Q: The target is a PIN domain containing protein from Methylacidiphilum, possibly a single domain of it.

Target sequence: MANTSRNSLPLLVIDGYNVIHAWNDLKVAQRQSLRKARELLIERLSILHDLEIYQVVLVFDGKSPEPVAIPPVSDDFIIVFSPKGMSADGLIEKYVNESVARRQVMVVTSDLEEKRQVESMGAFCMSPEWLQQELAYRQDDFKILLEKVHHNSRL

Starting minibinder: MKPVTPDELLRGLESLRIIAERLGRRDRAEQADALHRELAAGATPASIRRAARILRRVYLELERIKRAQ

Predicted complex (target, then binder):
Amino acid sequence: MANTSRNSLPLLVIDGYNVIHAWNDLKVAQRQSLRKARELLIERLSILHDLEIYQVVLVFDGKSPEPVAIPPVSDDFIIVFSPKGMSADGLIEKYVNESVARRQVMVVTSDLEEKRQVESMGAFCMSPEWLQQELAYRQDDFKILLEKVHHNSRL
Amino acid sequence: MKPVTPDELLRGLESLRIIAERLGRRDRAEQADALHRELAAGATPASIRRAARILRRVYLELERIKRAQ
């Protein structure tokens, strides 16, 4: 047994560039700086980790494997570039294969070929649009929590 | 929809300290103060995410304690 916990949270495996290309504002940002687009995506995904509702693996194609400058948050939010000679899809499938027997695995991509592949392995496939809606919903939840904290501090 | 700002978190941590003190949880009040100092000294994306995560977790714990009273 590795030192990985037996966590019951779903594992959310995200095809980073697929999502960036699907979200109009990130697609626009990447035209100016791919690094900036990655940083914006990572910042937005932090709410999923902050609420402890998913373990997140964010995968980028790493044909130029410079590390992402944005620091890792924790064991529950992993940012990884695929190694030279392995596509992002290959790394995603590796995470699915390693995890699906122990926990729910959800893959975020709009690539229909990858969807068929990960579903055949026992994972669920979610769209980038689903992810955008999930983030908006969870962002609202945290702000409501802050309002409760303020209210309760004054009682 | 905008992400949580460092200023929002700093205010939340101040409020969390007050709640923790009222419930007799000095350890949690000190934790909130320590996070407040760290975030005020220099907010980074990582420190913002960490502060938000801990704020939520401590608040939910304090709410459970309050309900048990």

A: Every structure and outcome here is a computed prediction rather than a laboratory measurement.

Q: Does the binder mutation pair Arg53→Glu/Glu63→Arg undermine what the starting design, our template, already does well?

A: Yes, predicted binding is far weaker. In the template's third helix, Arg53 rests against target Asp50 and Glu63 hydrogen-bonds to target Asn152. The variant cannot be placed reliably. Glutamate may be repelled by Asp50, but the two charge reversals cannot be judged separately.

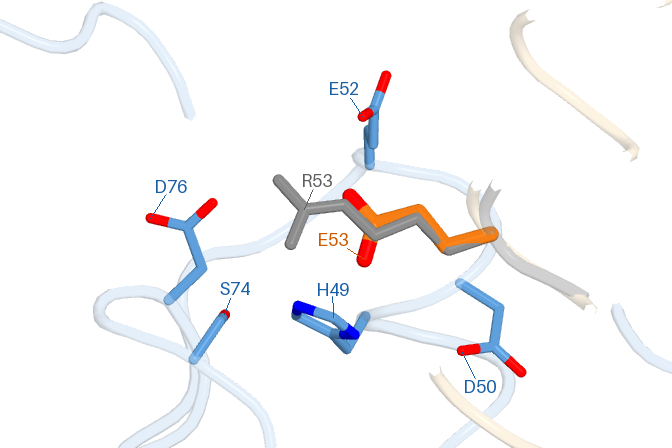
Arg53→Glu overlaid on the template's pose near target Asp50, Glu52 and Asp76, with the old side chain gray, the new one orange and target residues blue. Here and below, any dashes link polar atoms that lie close in one sampled model; the text goes by what most predictions agree on, which may be fewer bonds.

Q: Does Ala46→Glu retain, exceed or fall short of the template's binding?

A: It is predicted to retain it. Neither side chain at this third-helix position touches the target consistently, which probably explains the tolerance. Elsewhere, binder Val4 gains target Lys143, while binder Arg49 loses target Ser46.

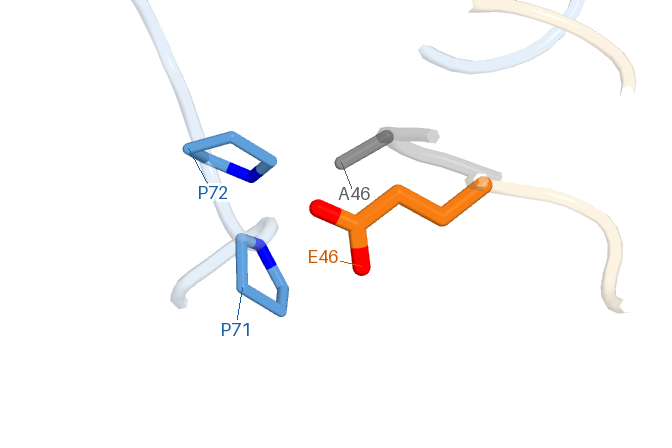
Ala46→Glu, shown with target Pro71 and Pro72.

Q: I need a binder at least as good as the template. Does Lys66→Glu clear that bar?

A: Yes, it roughly matches it in the prediction. Lys66, near the end of the third helix, only grazes target Asn152 and Leu155, whereas glutamate hydrogen-bonds to Asn152. Binder Arg22 also gains a bond to Asn152 but loses one to the backbone of target Ser153, so the changes may cancel. The template stays.

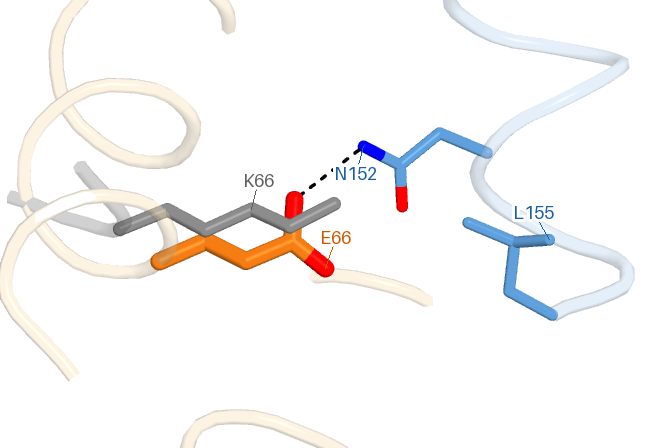
Arg-free end of the interface aside, Lys66→Glu is shown with target Asn152 and Leu155.

Q: Does Arg57→Tyr undermine the template?

A: Yes, the modelled binding is weaker, and the variant has no dependable pose. Arg57, on the third helix, only brushes target Glu52, so direct contacts explain little. Its positive charge may help near that acidic residue.

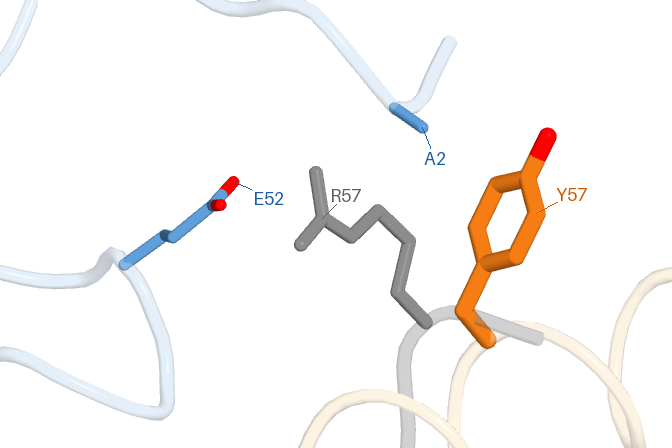
Arg57→Tyr, shown with target Ala2 and Glu52.

Q: Does Ile18→Val retain, exceed or fall short of the template's binding?

A: It retains it, as computed. Both side chains reach from the first helix to rest on target Ser153, so isoleucine's extra carbon seems dispensable. With no clear gain, the template keeps Ile18.

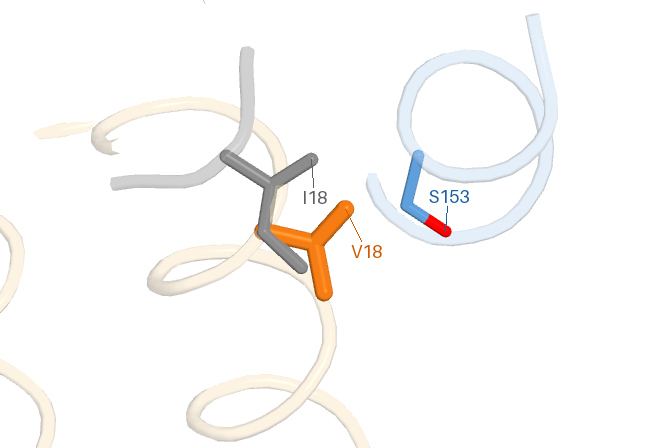
Ile18→Val beside target Ser153.

Q: Is Arg49→Tyr at least as good as the template?

A: Yes, and it is predicted to surpass it. From the third helix, arginine packs only on target Ser46, while tyrosine also reaches Leu51, Val73 and Ser74. Binder Val4 and Ile48 now meet target Ile47 too. The broad ring with its polar tip plausibly suits this partly greasy, partly polar patch. This variant becomes the template.

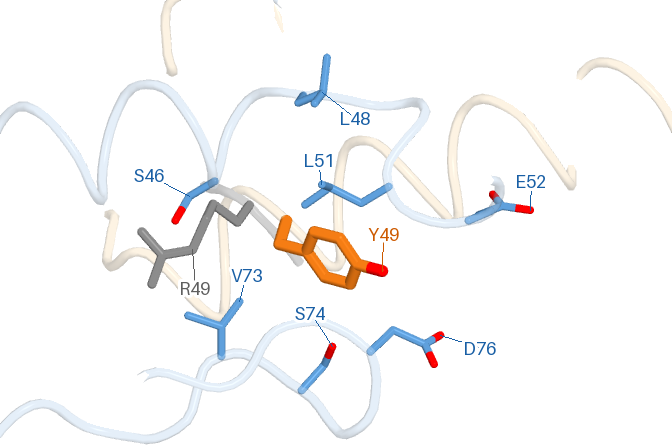
Arg49→Tyr among target Ser46, Leu51, Val73 and Ser74.

Q: Does Arg53→Tyr undermine what this template does well?

A: Yes, expected binding drops. In this template, Arg53 forms salt bridges with target Glu52 and Asp76. Tyrosine loses them and merely skims target His49. A neutral ring seems a poor substitute for a positive charge among these acids.

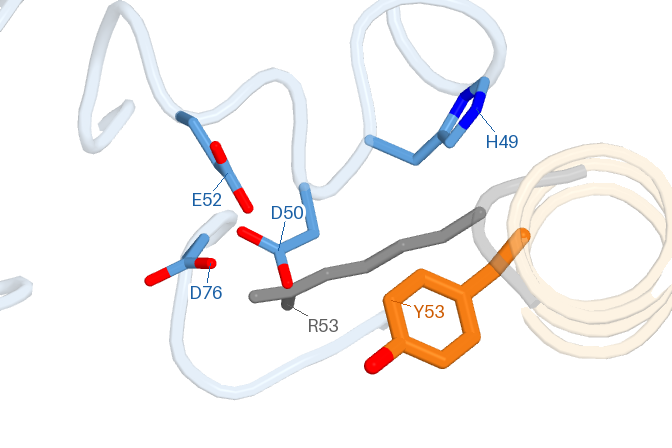
Arg53→Tyr, shown with target His49, Asp50, Glu52 and Asp76.

Q: Does Arg53→Lys retain, exceed or fall short of the template's binding?

A: The prediction is that it retains it. Lysine also loses the salt bridges, keeping only a faint contact with target Asp76. Set beside tyrosine, this suggests that positive charge near the acidic patch matters more than any particular pairing. Arg53 stays.

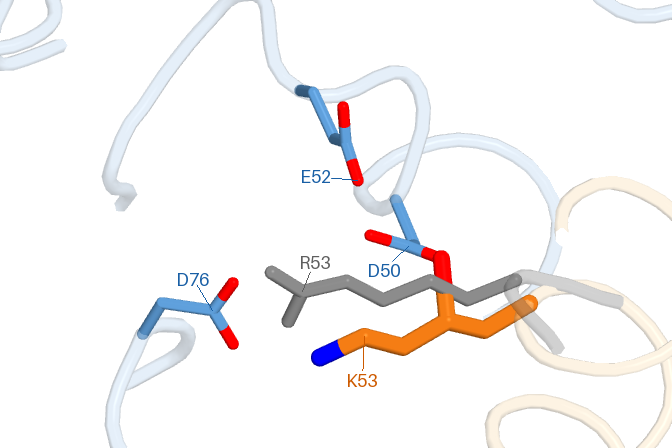
Arg53→Lys near target Asp50, Glu52 and Asp76.

Q: Does Ala52→Trp at least match the template?

A: No, it falls short in the model. Ala52, on the third helix, sits against target His49 and Phe142. Tryptophan keeps Phe142 and reaches Ile47, Arg138 and Gln139, but binder Val4 and Ile48 lose target Ile47, and binder Tyr49 loses target Leu51. The bulky ring probably disrupts a close fit, despite touching more of the target itself.

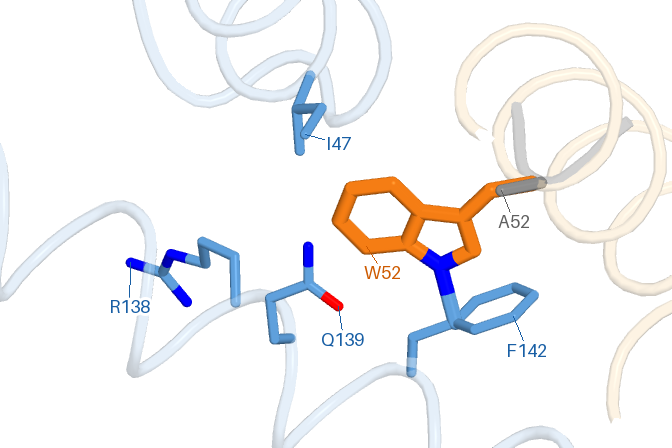
Ala52→Trp among target Ile47, Arg138, Gln139 and Phe142.

Q: Does Tyr49→Phe undermine the template?

A: Yes, predicted binding weakens. Phenylalanine keeps target Ser46 and picks up Asp50, but gives up Leu51, Val73 and Ser74. Binder Val4 and Ile48 also leave target Ile47. Only the hydroxyl differs, so it may help seat the ring, although no specific hydrogen bond accounts for that.

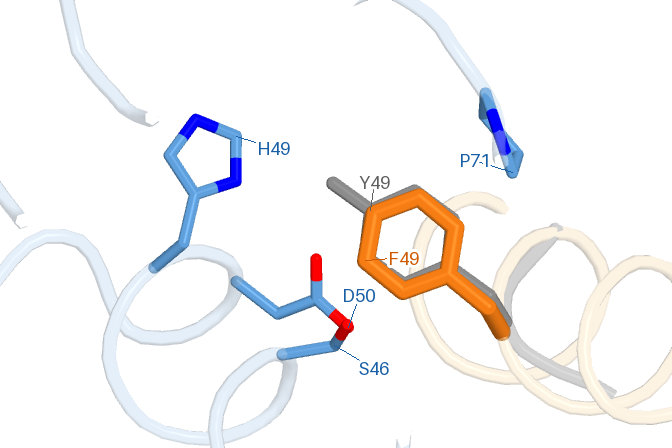
Tyr49→Phe, shown with target Ser46, His49, Asp50 and Pro71.

Q: Does Arg56→His/Tyr59→Leu retain, exceed or fall short of the template's binding?

A: It is predicted to fall far short, with no trustworthy pose. On the third helix, Arg56 forms a salt bridge with target Glu52 and packs on Leu145. Tyr59 covers target Leu145, Lys148 and Val149 and hydrogen-bonds to Asn152. Histidine is shorter and mostly neutral, and leucine lacks a flat ring, so either mutation could be responsible.

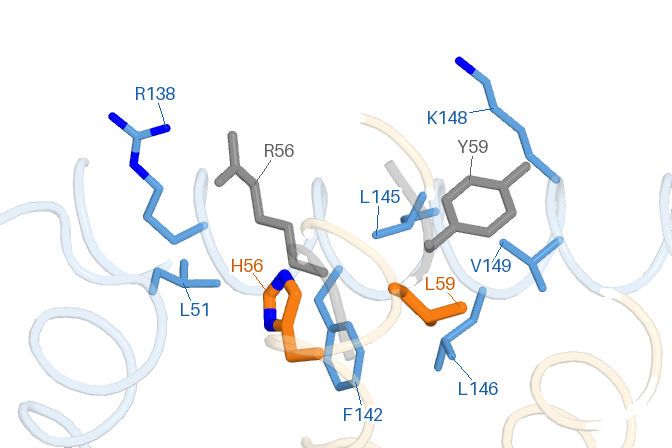
Arg56→His/Tyr59→Leu near target Leu51, Phe142, Leu145, Lys148 and Val149.

Q: I still need to match the template or better it. Does Gly12→Pro clear that bar?

A: No, its computed binding is far poorer. Gly12 lies in the first helix, lightly touching target Leu146, Val149 and His150. Proline packs on Leu146, but the binder shifts, and its Lys2 and Val4 lose their hold on target Lys143. Proline cannot donate a backbone hydrogen bond and probably distorts the helix.

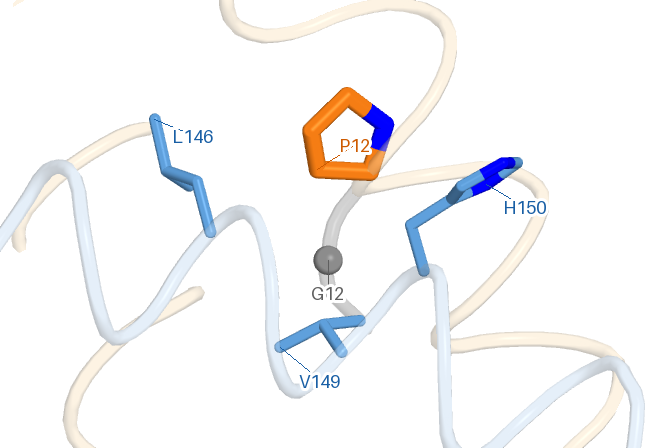
Gly12→Pro facing target Leu146, Val149 and His150.

Q: Does Pro3→Ala/Arg53→Ala undermine the template?

A: Yes, it is expected to bind less well. Position 3, in the opening loop, has only marginal contacts before and after. Ala53 gives up the salt bridges to target Glu52 and Asp76 and just grazes Ser46. Losing that charge fits the earlier trials, though the loop mutation may contribute.

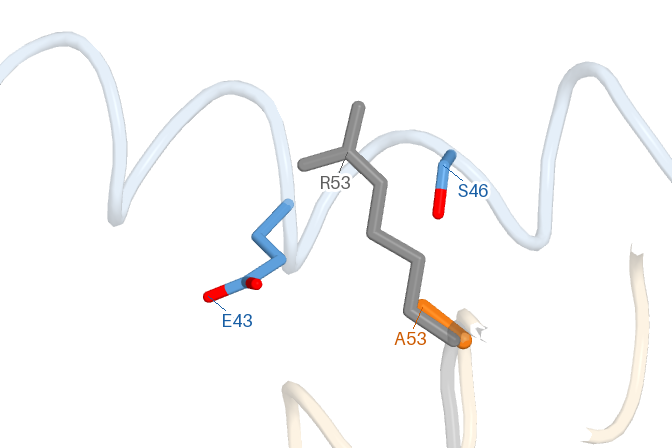
Arg53→Ala, shown with target Glu43 and Ser46.

Q: Does Ile48→Leu/Tyr49→Arg retain, exceed or fall short of the template's binding?

A: It falls short, by prediction. Leu48 loses isoleucine's contact with target Ile47. The restored Arg49 keeps target Ser46 and forms a salt bridge with Glu43, but abandons Leu51, Val73 and Ser74. This agrees with the earlier preference for tyrosine, while leaving leucine's share unknown.

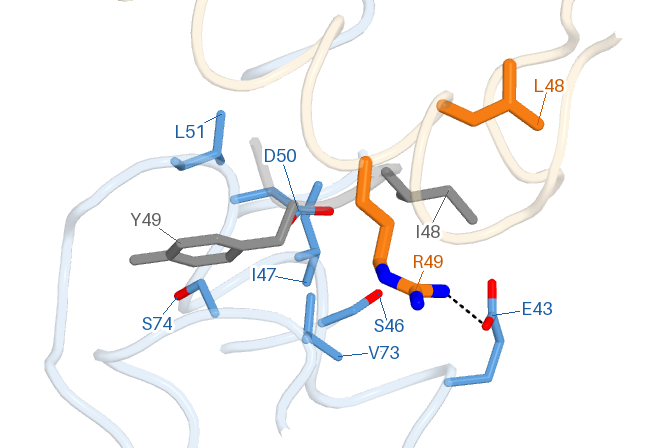
Ile48→Leu/Tyr49→Arg among target Glu43, Ser46, Ile47, Leu51, Val73 and Ser74.

Q: Does Gly12→Asn/Tyr59→Phe do at least as well as the template?

A: Yes, and it is predicted to surpass it by a wide margin. Where glycine made only glancing contact, Asn12 packs on target Leu146 and Val149 and hydrogen-bonds to the backbone of His150. Phe59 still covers target Leu145, Lys148 and Val149, without tyrosine's bond to Asn152. The pose shifts, bringing binder Val4 onto target Leu146 and taking binder Ser15 off His150. Asparagine may fill a gap while phenylalanine suits a largely nonpolar surface, but neither is tested alone. Both carry forward into the template.

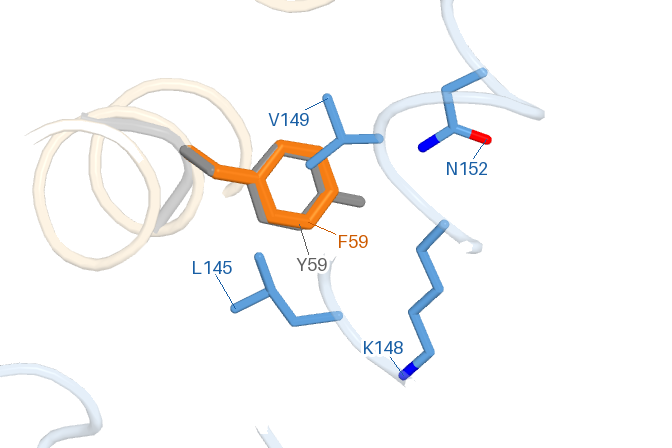
Tyr59→Phe beside target Leu145, Lys148, Val149 and Asn152.

Q: Does Leu9→Val/Arg64→Gln undermine this template?

A: Yes, modelled binding falls sharply. Leu9, on the first helix, packs on target Phe142, which the shorter valine hardly reaches. Arg64, on the third, forms a salt bridge with target Glu52, while neutral glutamine makes no lasting contact. Binder Val4 also loses target Leu146. Lost packing, lost charge or both could explain the drop.

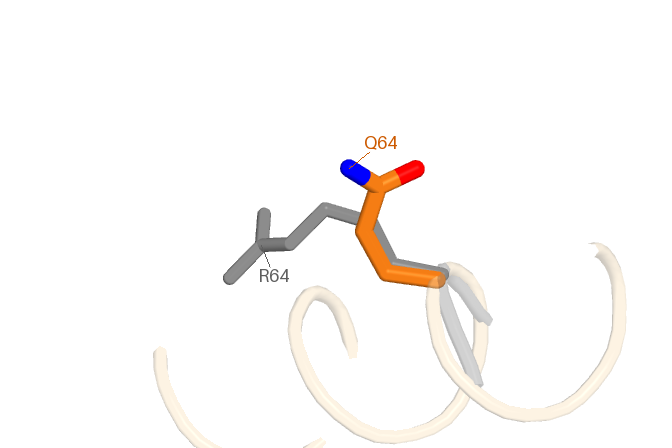
Arg64→Gln, with no target residue near enough to be drawn.

Q: Which design is best overall?

A: The one carrying Gly12→Asn/Arg49→Tyr/Tyr59→Phe. It is predicted to bind far better than the starting design, with a confidently modelled interface.

Final sequence: MKPVTPDELLRNLESLRIIAERLGRRDRAEQADALHRELAAGATPASIYRAARILRRVFLELERIKRAQ

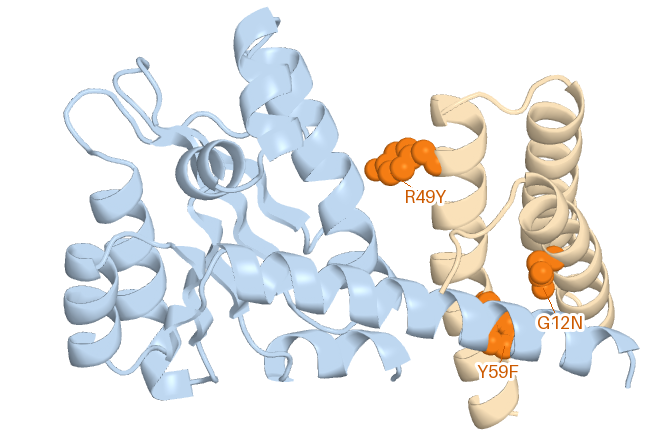
The final complex, with the target pale blue, the binder pale orange and the side chains that differ from the start as orange spheres.

Q: What does this target want from a binder?

A: The predictions favor nonpolar cover along the target helix bearing Phe142, Leu145, Leu146 and Val149. Binder Val4, Leu9, Ile19, Leu55, Phe59 and Leu60 supply it, along with a small Ala52. Polar groups line this surface: binder Asn12 bonds to the backbone of target His150, Ser15 and Arg22 bond around target Asn152 and Ser153, and Glu8 pairs with target Lys143.

They also favor positive charge facing target Asp50 and Glu52, provided by binder Arg53, Arg56, Arg57 and Arg64, with lysine tolerated at 53 in an earlier template. At binder position 49, tyrosine is preferred to arginine or phenylalanine, and in the final pose it rests on target Glu43 and Ser46. Binder positions 18, 46 and 66 accept the substitutions tried.

The predictions argue against proline at binder position 12, a bulky ring at 52, and removing the positive charge at 53 or 57. Shortening Leu9, replacing Arg56 or Arg64, and losing the ring at 59 also look risky, though those warnings come only from paired mutations.